# Nanobody variants against an Acidobacteriota DUF1844 protein

The target is a DUF1844 domain-containing protein from an Acidobacteriota bacterium.

Target sequence: MADQPQITFTLFVLSLAASAEIHLGSLPPPGSDKPQPPNLKAASHLIEVLAMLKDKTSGNLDEDEERRVDSVLYDLRLRFVEASGGEKRVVEP

Starting nanobody, numbered sequentially: QVQLQESGGGLVQAGGSLRLSCAASGSISDSSRTTWYRQAPGKQREWVATMSSFGVTGYASSVEGRFTLSRDNAKNTVYLQMNSLKPEDTAVYYCNLEDPEYSYWGQGTQVTVSS

Structure prediction before any mutation:
Amino acid sequence: MADQPQITFTLFVLSLAASAEIHLGSLPPPGSDKPQPPNLKAASHLIEVLAMLKDKTSGNLDEDEERRVDSVLYDLRLRFVEASGGEKRVVEP
Amino acid sequence: QVQLQESGGGLVQAGGSLRLSCAASGSISDSSRTTWYRQAPGKQREWVATMSSFGVTGYASSVEGRFTLSRDNAKNTVYLQMNSLKPEDTAVYYCNLEDPEYSYWGQGTQVTVSS
């Protein structure tokens, strides 16, 4: 560990969130300069994993950790709906 | 509605640094994400970096290790710190802010890196 960042609950949650965002087509995968087509099944699975982690850690998270996992789940669920069918309105300057 | 203002571009010598700002005003969603794109003359617009609403960042391989995103939530501003700049980083840099309904764009800020 001495030369590596410590793994924390927050870092783990964020790594799963990043993976979910890649599957939602929101972020390019590492080494790519383009988002890939959504894989909604994989994205939904990761969102379910995060929800399970929140349930299993209930009462054992500090305030910042709780806010972080709640924010991640809320945002990913909204992004899931977006990826499932909505076209966005583009607003130019 | 949201309005975006990019700033911080300019002329810099290779190896130098610039910090770009993307300031958002108006009715900003807690679920918004900010992305920087750039476009060099005669080239397609390319993705540079993204910061999610919960702070996850991703970078294009061409800038990873040199560019860093950060956010000031009180000012609704996302920064792109650009270090070790190269002539190939020369482009107009565009800020994009997206929430579930809208995709907002700024006018862009010019970055020119001289050799």

All structures and outcomes here are computed predictions, untested by experiment.

## 1. V56I + S103F

The binder's Val56 (CDR2) rests on target Leu14 and Ala18, while its Ser103 (CDR3) touches Val90 and pairs backbones with Arg89 and Val91 in a target strand. V56I + S103F makes predicted binding weaker, so the starting design remains the incumbent, or best so far. No reliable pose emerges; either larger side chain may crowd its site.

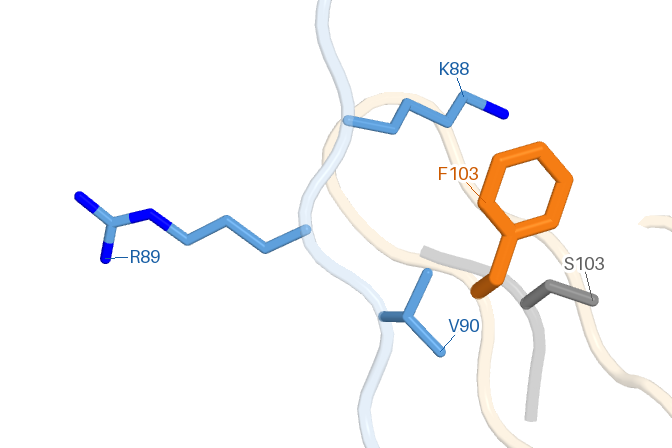
S103F beside target Lys88, Arg89 and Val90, with the old side chain gray, the new one orange and target residues blue. Each close-up shows one of several predicted models, with close polar atoms joined by dashes; a bond that most other predictions lack is treated as absent in the text.

## 2. Y102N

The binder's Tyr102 (CDR3) lies against target Arg89. Carrying Y102N, the modelled complex appears about as stable as the incumbent, which stays. Asn102 only grazes target Lys88, Arg89 and Val91, suggesting that the aromatic ring contributes little.

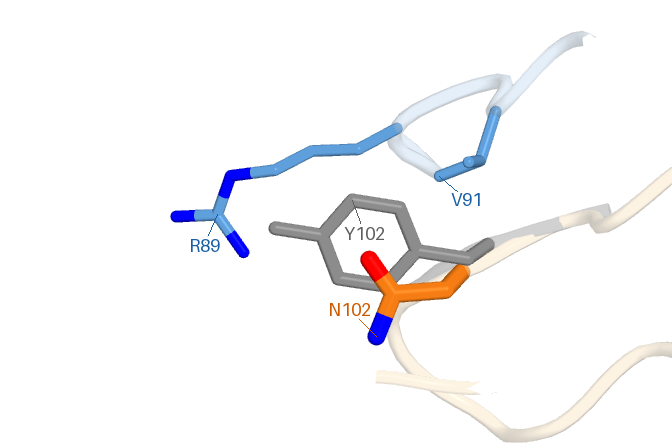
Y102N with target Arg89 and Val91.

## 3. S31E + S53R

The binder's Ser31 (CDR1) hydrogen-bonds through its backbone to target Arg79, and its Ser53 (CDR2) bonds to Asp75. The predicted change in binding for S31E + S53R is a decrease, and the pair is discarded. The pose is uncertain. Although the new charges look complementary, long side chains may not fit where serines sit against the target helix.

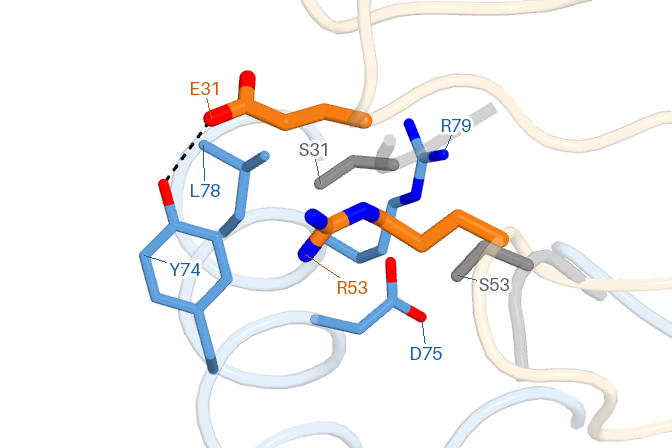
S31E + S53R with target Tyr74, Asp75, Leu78 and Arg79.

## 4. E98D + E101Y

In CDR3, Glu98 forms a salt bridge with target Lys88 and sits near the like-charged Glu82, while Glu101 pairs backbones with target Arg89. Given E98D + E101Y, predicted binding rises, and this variant becomes the incumbent.

Asp98 bridges to both Arg79 and Lys88 and adds a backbone hydrogen bond to Arg79; Tyr101 keeps the pairing. Elsewhere, binder Ser31, Trp47 and Pro100 gain contacts, while binder Arg33 loses its salt bridge to Glu82. The shorter acid plausibly fits better between the two positive residues, but neither replacement is tested alone.

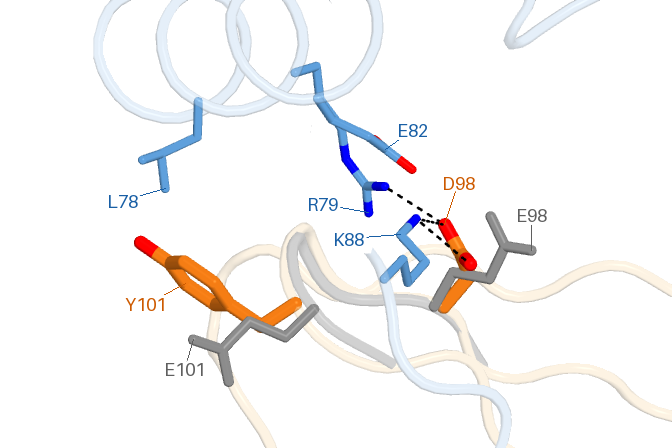
E98D + E101Y with target Leu78, Arg79, Glu82 and Lys88.

## 5. S32E + R33D

In CDR1, Ser32 brushes target Arg79. Its neighbor Arg33 now forms a salt bridge with target Glu21 and a hydrogen bond with Ser26, near the positive Arg79 and Lys88. With S32E + R33D, modelled binding worsens, so the incumbent stands. Glu32 remains marginal. Asp33 bridges to Arg79 but loses Ser26 and brings negative charge near Glu21, probably a poor exchange.

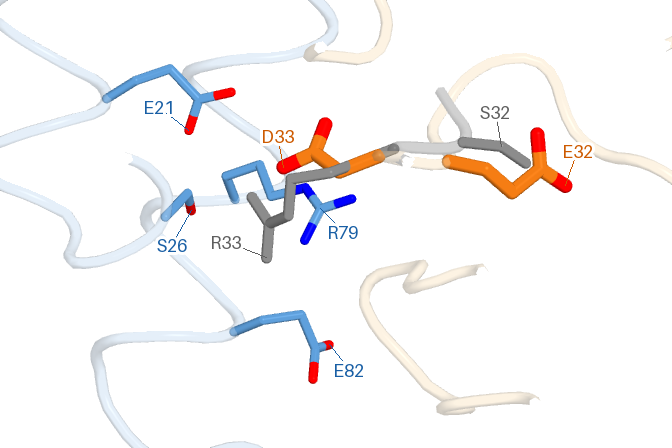
S32E + R33D with target Glu21, Ser26, Arg79 and Glu82.

## 6. R33K

The binder's Arg33, which engages target Glu21 and Ser26, becomes lysine. Predicted affinity following R33K is roughly maintained, and the incumbent is kept. Lys33 hydrogen-bonds to the Ser26 backbone without bridging to Glu21. That salt bridge therefore seems dispensable when a long, positive side chain still reaches Ser26.

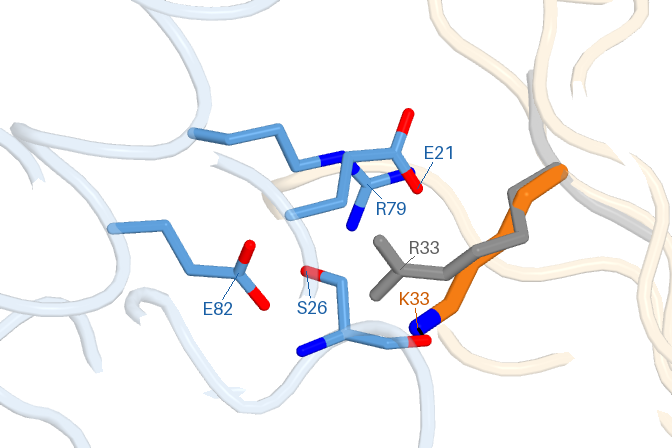
R33K with target Glu21, Ser26, Arg79 and Glu82.

## 7. V56W + Y101E

The binder's Val56 touches target Ala18, and its Tyr101 pairs backbones with Arg89. V56W + Y101E makes computed binding weaker and is not adopted. Trp56 reaches both Ala18 and Leu27, and Glu101 preserves the pairing, but binder Pro100 loses contact with Arg79. The contacts do not clearly explain the decline or assign it to either replacement.

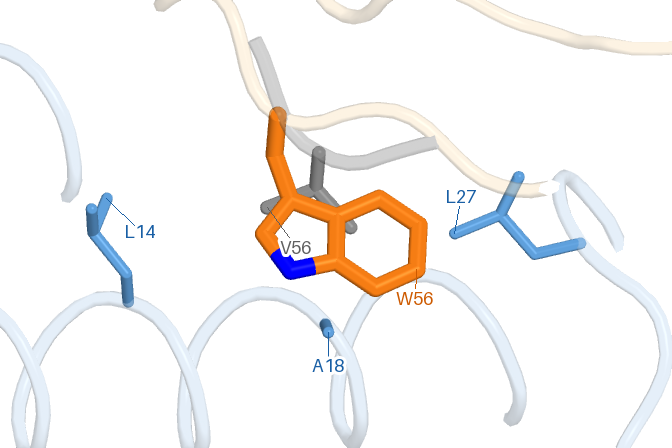
V56W with target Leu14, Ala18 and Leu27.

## 8. S52Y + Y104I

The binder's Ser52 (CDR2) lightly contacts target Glu21, and its Tyr104 (CDR3) leans on Val91. Carrying S52Y + Y104I, the predicted complex appears much less stable than the incumbent, which is retained. No dependable pose is found. A ring at 52 may lack room, or isoleucine may cover Val91 poorly.

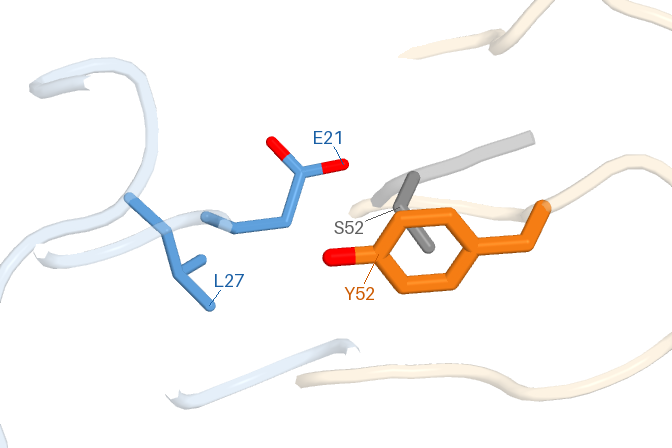
S52Y with target Glu21 and Leu27.

## 9. S32Q + F54R

The binder's Ser32 grazes target Arg79. Its Phe54 (CDR2) nestles among target Leu14, Ala17, Glu21, Val72 and Asp75, with a backbone hydrogen bond to Arg68. The expected change in binding for S32Q + F54R is a large decrease, and the variant is dropped. The binder has no convincing placement. Burying arginine in a partly hydrophobic pocket is the likelier cause, though Gln32 cannot be excluded.

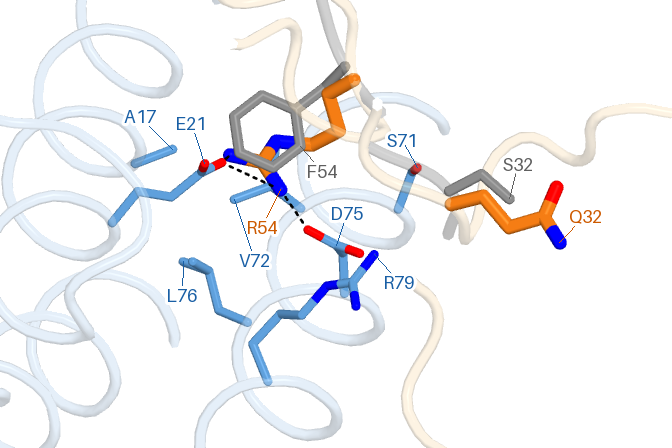
S32Q + F54R with target Ala17, Glu21, Ser71, Val72, Asp75, Leu76 and Arg79.

## 10. Y104M

The binder's Tyr104, lying against target Val91, becomes methionine. Given Y104M, predicted binding drops, leaving the incumbent in place. Met104 holds no consistent target contact, and binder Asp98 stops packing against Lys88. A flat ring probably covers Val91 better than a flexible chain does.

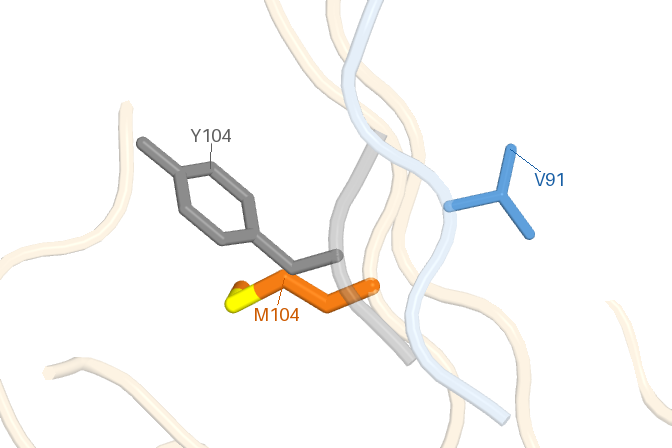
Y104M with target Val91.

## 11. P100D + Y101E

The binder's Pro100 (CDR3) sits on target Leu78 and Arg79, and its Tyr101 pairs backbones with Arg89. With P100D + Y101E, modelled binding worsens sharply, and neither replacement is kept. The pose cannot be trusted. Losing proline may loosen the loop, while two more acids could be repelled by target Glu82.

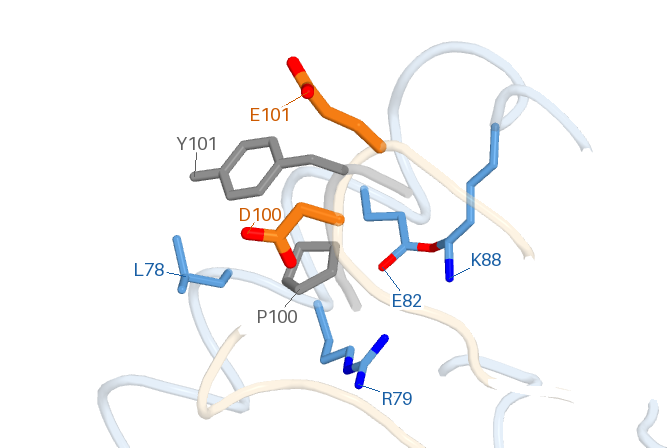
P100D + Y101E with target Leu78, Arg79, Glu82 and Lys88.

## 12. Y102I

The binder's Tyr102, still resting on target Arg89, becomes isoleucine. Predicted affinity following Y102I increases greatly, making this variant the incumbent.

Ile102 packs against both Arg89 and Val91. Binder Tyr101 gains a backbone hydrogen bond to target Glu82 and contacts with Glu82 and Gly86, although binder Ser103 leaves Val90. Isoleucine is hydrophobic and favors strand geometry, so it may seat this segment better than either tyrosine or the polar asparagine.

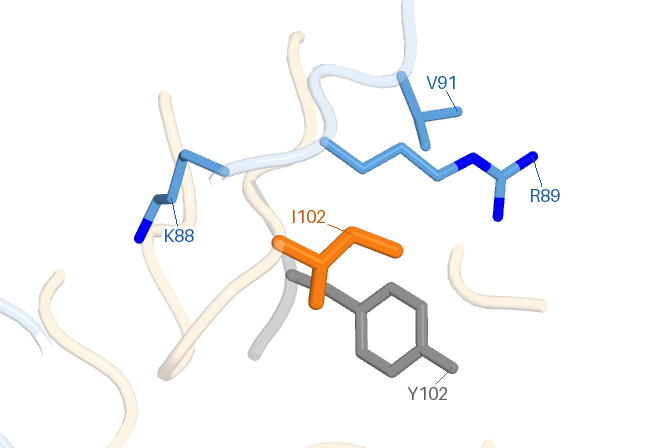
Y102I with target Lys88, Arg89 and Val91.

## 13. F54Y + P100W

The binder's Phe54 contacts target Ala17, Glu21, Val72, Asp75 and Leu76, while its Pro100 covers Leu78 and Arg79. F54Y + P100W makes predicted binding weaker, so the incumbent remains.

Tyr54 hydrogen-bonds to Glu21, and Trp100 contacts Leu78 and Glu82. However, binder Asp99 loses its backbone bond to Lys88, and Ile102 comes off Arg89. These losses flank position 100, hinting that tryptophan distorts CDR3.

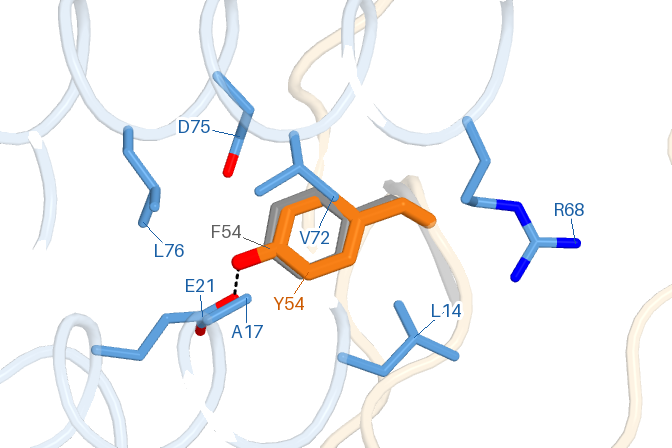
F54Y with target Leu14, Ala17, Glu21, Arg68, Val72, Asp75 and Leu76.

## 14. R33P

The binder's Arg33 bonds to target Glu21 and Ser26 and lies near Arg79. Carrying R33P, the computed complex appears far less stable than the incumbent, and the replacement is rejected. No well-defined pose results. Proline lacks the reach of arginine or lysine and may also bend the backbone of CDR1 unfavorably.

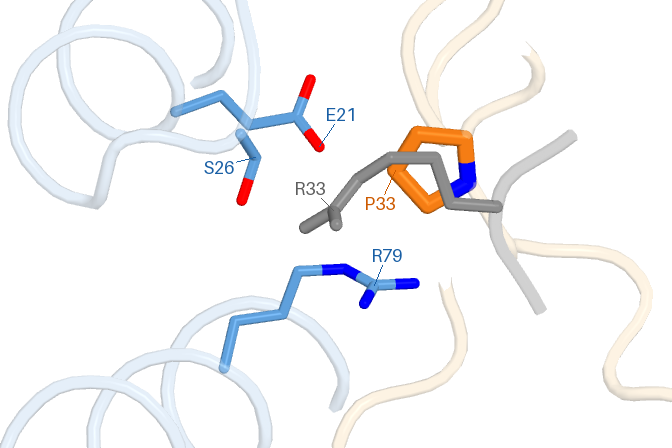
R33P with target Glu21, Ser26 and Arg79.

## 15. D98S

The binder's Asp98 forms salt bridges with target Arg79 and Lys88, close to Glu82. The predicted change in binding for D98S is a steep decrease, so aspartate stays.

Ser98 keeps the backbone bond to Arg79 and hydrogen-bonds to Lys88, but both salt bridges vanish, as do binder Tyr101's contacts with Glu82 and Gly86. Negative charge here seems worth far more than any repulsion from Glu82 costs.

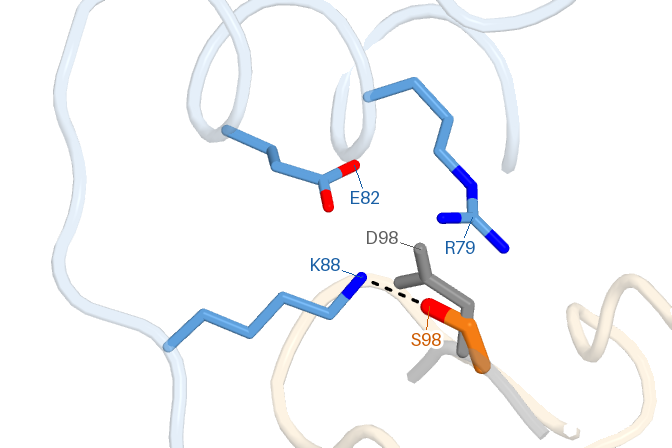
D98S with target Arg79, Glu82 and Lys88.

## 16. F54Y

The binder's Phe54, set among target Ala17, Glu21, Val72, Asp75 and Leu76, becomes tyrosine with no accompanying replacement. Given F54Y, predicted binding rises, and the variant becomes the incumbent.

Tyr54 trades Leu76 for Leu14 and hydrogen-bonds to Glu21. It likely retains the ring's packing while satisfying a polar group at the pocket's edge. This also points to P100W as the liability in variant 13.

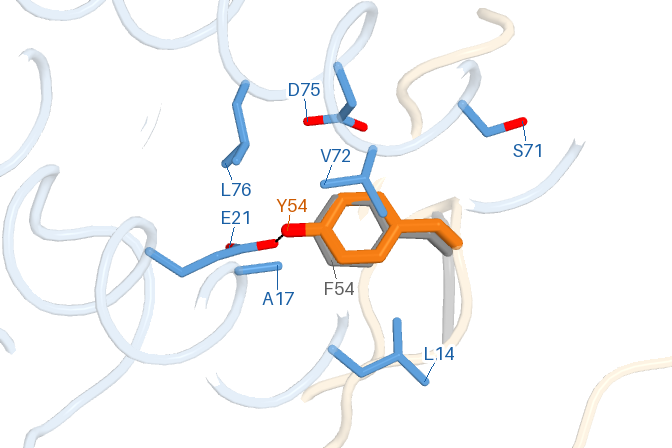
F54Y with target Leu14, Ala17, Glu21, Ser71, Val72, Asp75 and Leu76.

## What the predictions favor

The best design overall carries F54Y + E98D + E101Y + Y102I. Its interface is modelled with confidence, and its predicted binding is far stronger than that of the starting nanobody.

Final sequence: QVQLQESGGGLVQAGGSLRLSCAASGSISDSSRTTWYRQAPGKQREWVATMSSYGVTGYASSVEGRFTLSRDNAKNTVYLQMNSLKPEDTAVYYCNLDDPYISYWGQGTQVTVSS

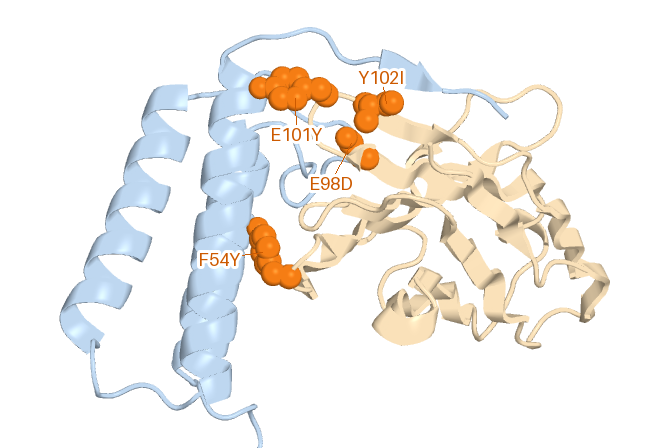
The whole final complex, with the target pale blue, the binder pale orange and side chains that differ from the start as orange spheres.

Against the target's helices, the predictions favor an aromatic residue at binder position 54, preferably tyrosine to reach Glu21, and an acid at 98, where aspartate engages both Arg79 and Lys88. Position 33 suits arginine or lysine, either of which reaches target Ser26.

Along the target's Arg89–Val91 strand, they favor backbone pairing through binder residues 101, 103 and 105, with a branched hydrophobic side chain at 102 and tyrosine at 104. Proline is worth keeping at 100, against target Leu78 and Arg79.

The clearest replacements to avoid are serine at 98, proline at 33, methionine at 104 and, by inference, tryptophan at 100. Arginine at 54, acids at 33 or 100, and extra bulk at 31, 52, 53, 56 or 103 also look unfavorable, though that evidence comes only from paired replacements.